# Fitting a minibinder to a leucine-rich repeat variant

This site poses a mixed chemical problem. Its aromatic side chains offer greasy surface to cover, but they lie among arginines, lysines and aspartates, which are costly to take out of water without a partner. The target is a leucine-rich repeat variant from Pseudomonadota, and the binder is a 64-residue helical miniprotein.

Target sequence: MIHSAEEFIALRDSDNKEEYDRSAFEEAPLAVWRDLIQRYPDYRRWVAHNKTVPVEILAELCNYGPDIRQFVATKRRLSRELFILLSQDPAATVRQSIAANKKTPLDILQSLAKDEDADIADSATRNAGKRSCGANGLLSARK

Starting binder: MTDDELERVLSVARSEKYNLDQLKRFLEALASNPEARAAFRAGISFGLRPDEVIDALLDILEDD

Predicted starting complex, target first:
């Protein structure tokens, strides 16, 4: 377990793979994640990269710009509320990540299939088709 | 994403860190898995190390 923001930073900045892997795979108390977010803006992305970080911390990270939200949108452990929020993001890169995400709920993909961005709409349509394996969604790939 | 970024990641993917099955799955994911491509682009944009990019894509495949 990682016990402080400074410990996390030292692990992330290490050239030793075993150490920077610890920053990606080890748990920390919520207070440590929040301390990183508040005091160390350059490390917010590395909090988002950690595999154990709770969904509530991912939600907090969404307040810190489209680049962070784009990365959060690639996570499979998102809540339905986060899927909705990120699918409606003003940044196309964020919506694109949700459109490609394997865990995005079908109803959200069906909404993204109508997105004004043609690449997002196409990605969502293909992803919805995979979810509807053997079933036909509202925006199926019917020719 | 630039050709240089892709080549740096491929050089590491061919290294002794990864077996042939992992390399094959990584290349197939980039070619055919939109979620993997989105994760690759996001990881590169974030400044992930090449091995971290590869591991992220392989992790996506393990959830399948």
């Amino acid at each position: 377990m990682i016990h402080s923001a400074e410990e996390f930073i030292a692990l992330r900045d290490s050239d030793n793979k075993e150490e920077y892997d610890r920053s990606a795979f080890e748990e920390a108390p919520l207070a440590v994640w929040r301390d990183l977010i508040q005091r160390y803006p350059d490390y917010r992305r590395w909090v988002a990269h950690n595999k154990t970080v709770p969904v509530e911390i991912l939600a907090e990270l969404c307040n810190y710009g489209p680049d962070i939200r784009q990365f959060v949108a690639t996570k499979r452990r998102l809540s339905r509320e986060l899927f909705i929020l990120l699918s409606q993001d003003p940044a196309a890169t964020v919506r694109q990540s949700i459109a490609a995400n394997k865990k995005t709920p079908l109803d959200i993909l069906q909404s993204l299939a109508k997105d004004e961005d043609a690449d997002i709409a196409d990605s969502a349509t293909r992803n919805a088709g995979k979810r509807s394996c053997g079933a036909n969604g509202l925006l199926s790939a019917r020719k | 994403m630039t050709d240089d970024e892709l080549e740096r990641v491929l050089s590491v993917a061919r290294s002794e860190k990864y077996n042939l099955d992992q390399l094959k799955r990584f290349l197939e994911a980039l070619a055919s898995n939109p979620e993997a491509r989105a994760a690759f682009r996001a990881g590169i944009s974030f400044g992930l190390r090449p091995d971290e990019v590869i591991d992220a894509l392989l992790d996506i495949l393990e959830d399948d």

All structures and outcomes here come from computational prediction, not from measurement. Each variant makes one substitution in the best design so far and is compared with it.

## 1. Position 56

Changing A to L at position 56, in the binder's helix 4, is expected to help. Alanine has no steady contact with the target, whereas leucine reaches the target's F71, probably covering more of that nonpolar ring. Binder D63 also gains a backbone hydrogen bond with target R76. L56 is carried forward.

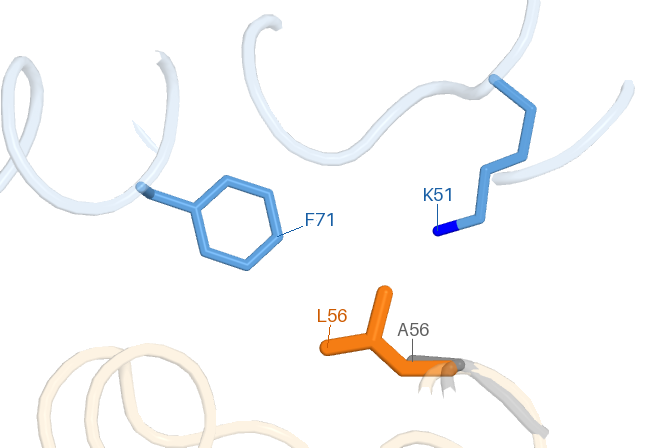
A to L at position 56 near target K51 and F71, with the old side chain gray, the new one orange and target residues blue. Each close-up shows one of several predicted models, with close polar atoms joined by dashes; only those that persist from model to model count as bonds in the text.

## 2. Position 46

F to Y at position 46, in helix 3, is expected to hurt badly. Like phenylalanine, tyrosine lies against target R45, I68 and F71. It adds a hydrogen bond to R45's backbone but leaves target A48, and binder A42 loses touch with F71. The hydroxyl may be awkward in a spot suited to hydrocarbon. F46 stays.

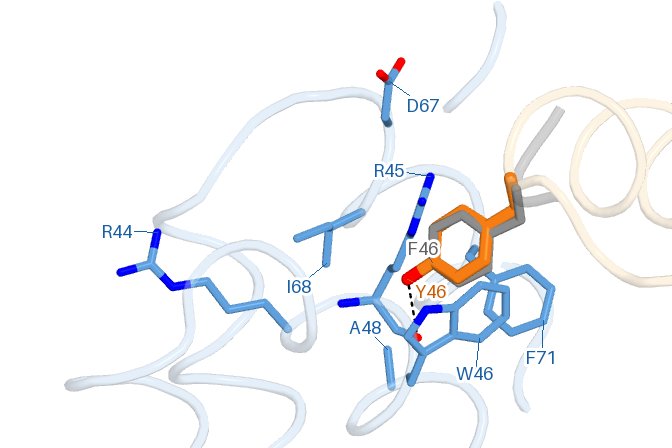
F to Y at position 46, with target residues including R45, A48, I68 and F71.

## 3. Position 52

With E to M at position 52, in helix 4, the expected harm is large. The glutamate forms a salt bridge with target R12 and rests against target Y20 and H49. Methionine has a similar reach but no charge, and the variant cannot be placed reliably on the target. The charge pair may be an anchor, and E52 is kept.

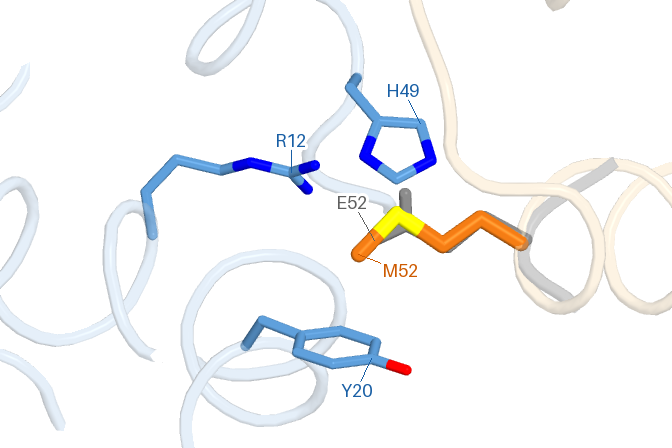
E to M at position 52, overlaid on the earlier pose beside target R12, Y20 and H49.

## 4. Position 48

L to R at position 48, in the loop between helices 3 and 4, should hurt considerably. Leucine nestles against target W46 and H49. Arginine touches W46 and F71 instead, the binder shifts, and its E35 loses the salt bridge to target R76. A positive charge is plausibly a poor fit among these rings. The substitution is dropped.

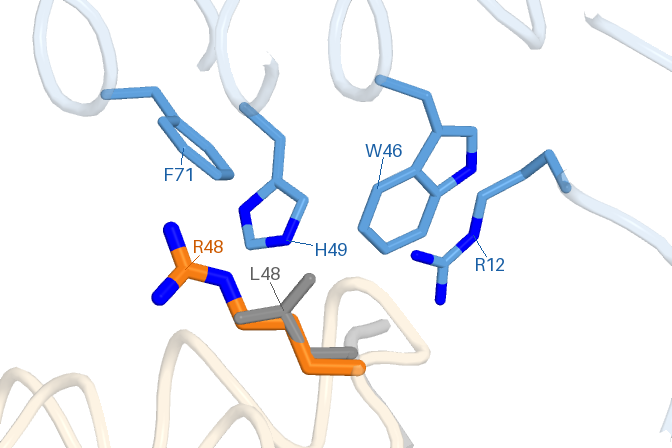
L to R at position 48, with target R12, W46, H49 and F71.

## 5. Position 48

Substituting L to F at position 48 is expected to hurt a great deal. Phenylalanine keeps leucine's contacts with target W46 and H49 and adds F71, but binder A42 comes away from target Q70 and F71. Since this side chain is nonpolar, shape seems to matter here as well as charge. L48 remains.

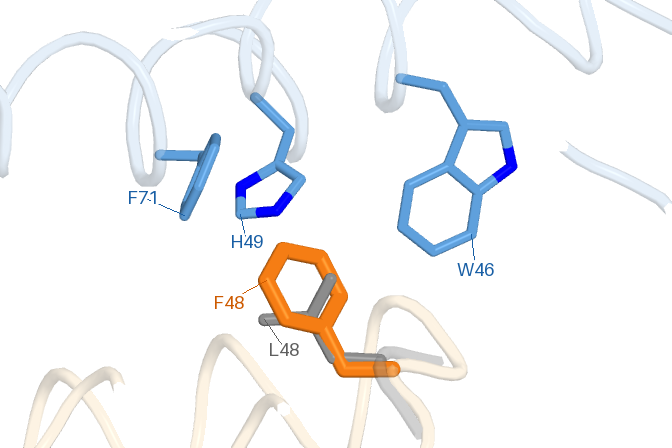
L to F at position 48, with target W46, H49 and F71.

## 6. Position 42

A to Y at position 42, in helix 3, is expected to do serious harm. Alanine sits against target Q70 and F71, while tyrosine meets F71 and T74 in a shifted pose. New polar contacts form elsewhere, but binder E35 loses its links to target R76, N101 and K102. The ring probably needs more room than there is, and A42 stays.

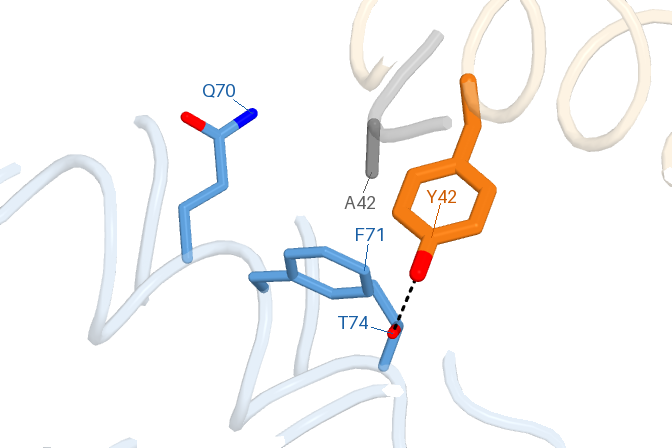
A to Y at position 42, with target Q70, F71 and T74.

## 7. Position 52

Going from E to G at position 52 is predicted to hurt severely. Glycine offers neither a charge for target R12 nor a side chain for target Y20 and H49, and no dependable pose emerges. It may also loosen the helix, but the shared result with methionine points to the missing carboxylate. E52 is retained.

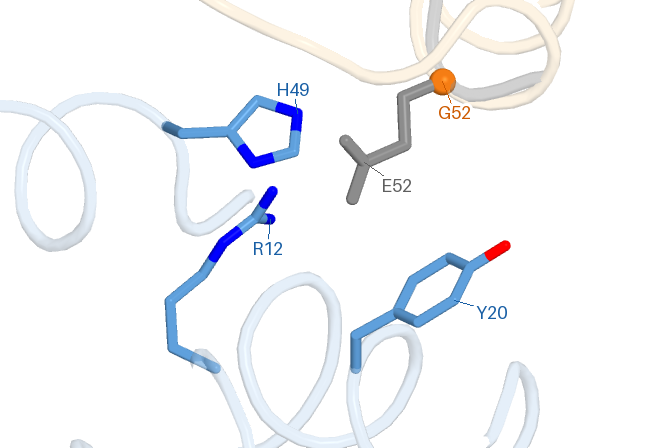
E to G at position 52, overlaid on the earlier pose beside target R12, Y20 and H49.

## 8. Position 39

A to V at position 39, in helix 3, is expected to help. Alanine only grazes target T74, whereas valine settles against it, probably closing a small gap. The backbone hydrogen bond between binder D63 and target R76 disappears, so it seems dispensable. V39 joins L56 in the best design so far.

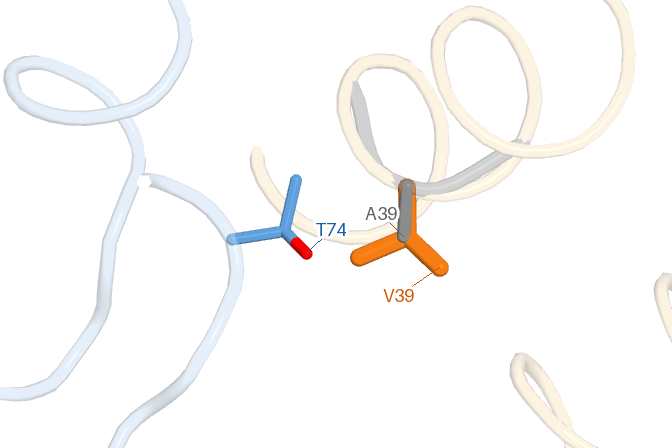
A to V at position 39, beside target T74.

## 9. Position 39

V to I at position 39 is expected to make little difference. Both branched side chains lie against target T74, and isoleucine's extra carbon finds no new partner. Valine apparently fills the useful space already, so it stays.

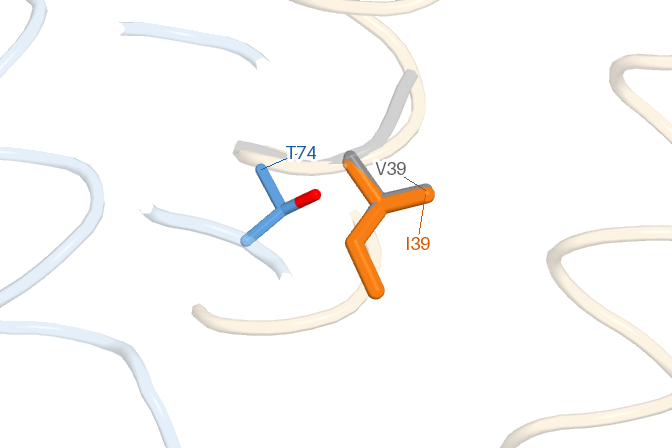
V to I at position 39, beside target T74.

## 10. Position 43

For G to M at position 43, in helix 3, the prediction is that it hurts heavily. Glycine just brushes target F71. Methionine makes fuller contact, but the pose moves, and binder E35 trades target R76, N101 and K102 for S123 and R126. Having no side chain here may be what lets the helix lie close. G43 is kept.

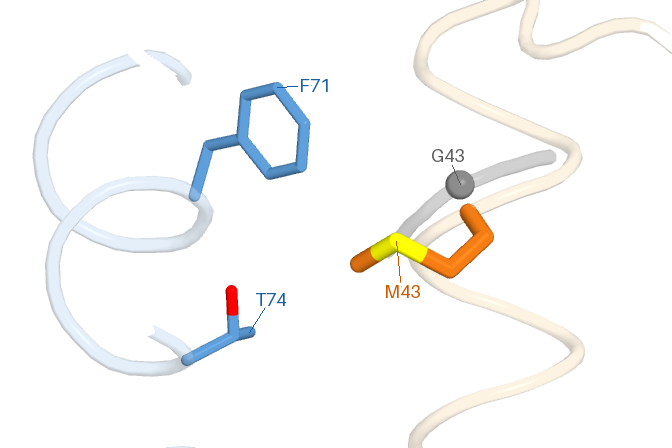
G to M at position 43, with target F71 and T74.

## 11. Position 46

F to L at position 46 is expected to help. Leucine keeps the packing against target R45, I68 and F71, while giving up the touch on target A48 and the backbone hydrogen bond with R45. The contacts alone don't explain the gain, though a smaller aliphatic side chain may fit more easily than either aromatic one. L46 is carried forward.

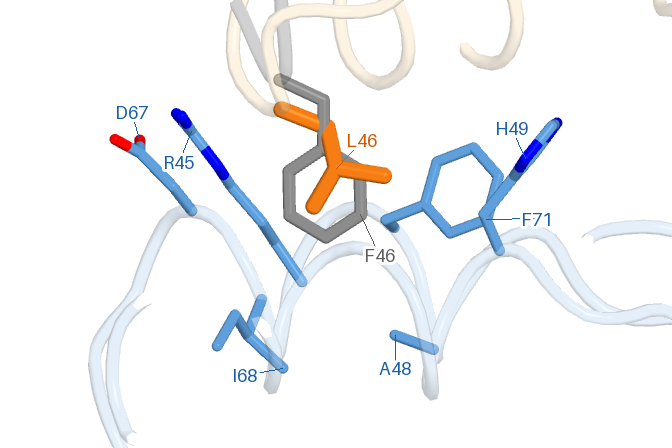
F to L at position 46, with target residues including R45, A48, I68 and F71.

## 12. Position 48

L to F at position 48, now with V39 and L46 present, is expected to hurt. Leucine here touches target W46, H49 and F71, and phenylalanine exchanges H49 for R45. Next door, binder R49 loses its hold on target S14 and Y20. The penalty is milder than before, but the ring again seems to disturb other contacts. L48 stays.

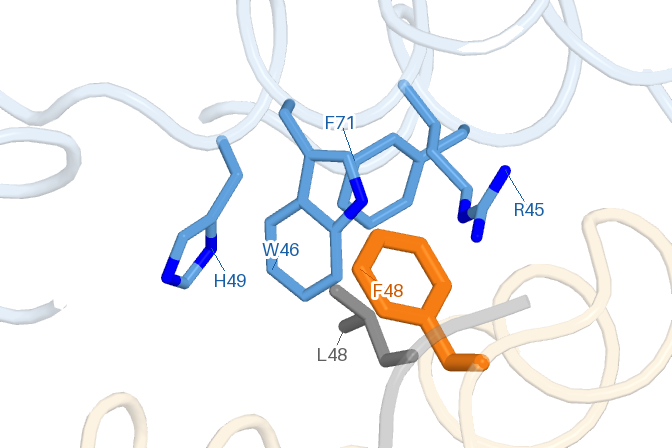
L to F at position 48, with target R45, W46, H49 and F71.

## 13. Position 64

No real change is expected from D to S at position 64, the binder's C-terminus. Aspartate forms salt bridges with target R76 and K102, which serine hardly reaches. Charge pairs on a chain end, likely mobile and wet, may be worth little. With nothing gained, D64 remains.

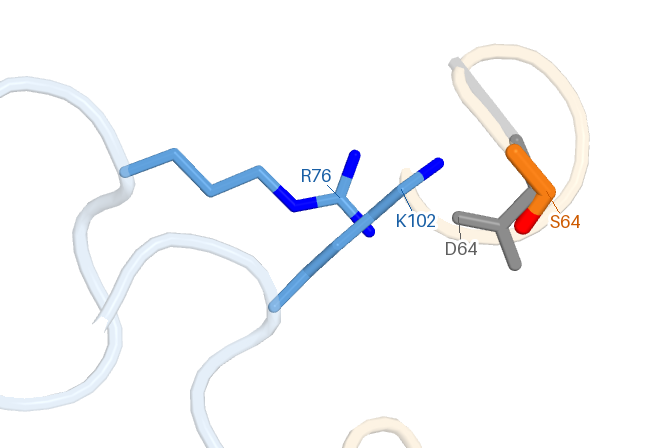
D to S at position 64, with target R76 and K102.

## 14. Position 51

D to G at position 51, early in helix 4, is expected to hurt. Aspartate pairs with target K17 and both hydrogen-bonds to and rests against target Y20. Glycine makes no lasting contact. Those lost interactions are the likely cause, perhaps along with a floppier helix. D51 is retained.

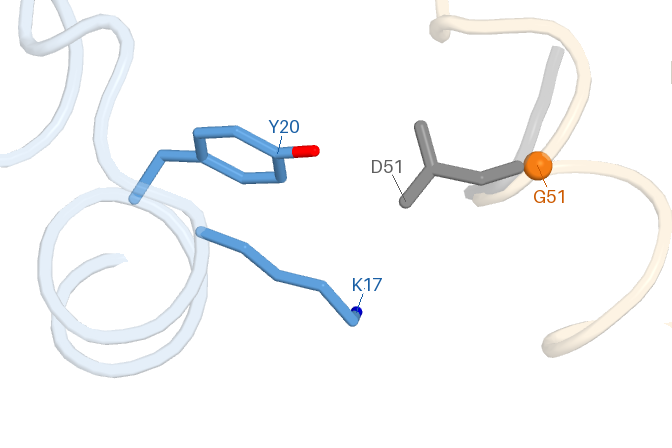
D to G at position 51, with target K17 and Y20.

## 15. Position 64

Swapping D to M at position 64 should hurt. The salt bridges to target R76 and K102 go, leaving only a faint touch on K102. Serine loses them too without penalty, so the likelier problem is a long, greasy side chain in charged surroundings. D64 stays.

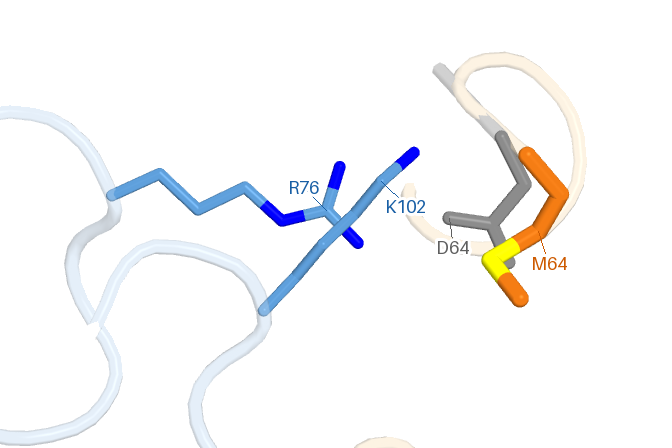
D to M at position 64, with target R76 and K102.

## 16. Position 46

L to I at position 46 is expected to be about neutral. Isoleucine keeps target R45 and F71, exchanges I68 for D67, and restores the backbone hydrogen bond with R45. Either medium-sized aliphatic residue seems to suit the spot, with or without that bond. L46 is kept.

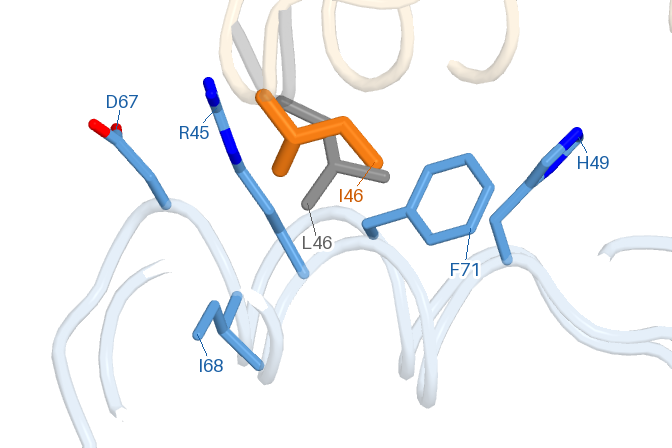
L to I at position 46, with target R45, H49, D67, I68 and F71.

## 17. Position 42

A to W at position 42 is expected to hurt greatly. Tryptophan adds target T74 to alanine's contacts with Q70 and F71, but the binder shifts, and its E35 leaves target R76, A100 and N101 for S123 and R126. As with tyrosine, bulk appears to push the helix out of place. A42 stays.

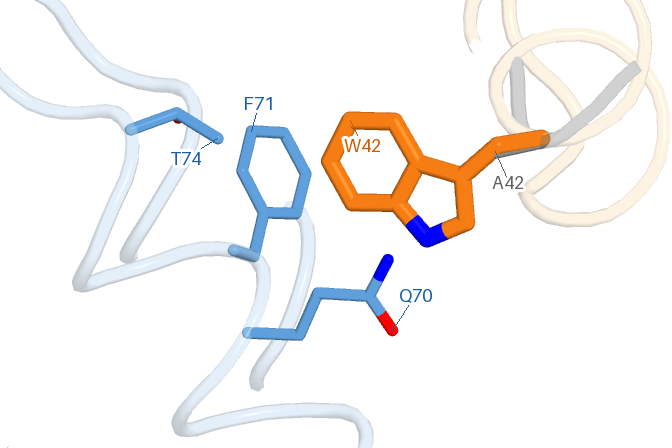
A to W at position 42, with the old binder overlaid on the new pose beside target Q70, F71 and T74.

## The resulting design

The best design overall is variant 11, which combines A to V at position 39, F to L at position 46 and A to L at position 56. It is predicted to be far better than the start, with a confidently modelled interface.

Final binder: MTDDELERVLSVARSEKYNLDQLKRFLEALASNPEARAVFRAGISLGLRPDEVIDLLLDILEDD

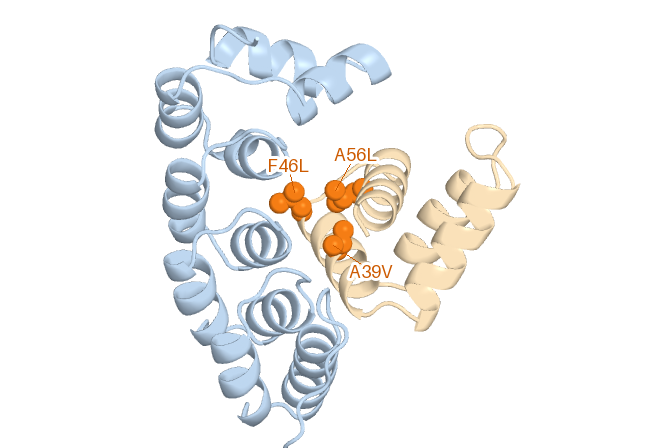
The final complex, with the target pale blue, the binder pale orange and side chains that differ from the start as orange spheres.

## What this target wants

The predictions favor a close-fitting nonpolar center around target F71, built from medium-sized aliphatic side chains. On the binder, that means leucine at 56, leucine or isoleucine at 46, leucine at 48 against target W46 and H49, and valine or isoleucine at 39 against target T74. Binder positions 42 and 43 do best staying small, as alanine and glycine.

Around that center, they favor acidic residues facing the target's positive charges, above all binder E52 with target R12, and also binder D51 with target K17 and Y20. Binder E35 is never substituted, but its salt bridge to target R76 is lost in every shifted pose, each with a large predicted penalty. Binder position 64 accepts aspartate or serine.

The changes the predictions disfavor are bulk at binder positions 42 and 43, aromatic rings at 46 and 48, arginine at 48, methionine at 64, and removal of the acid at 51 or 52. Added contact tends to pay off only when the rest of the binder stays seated.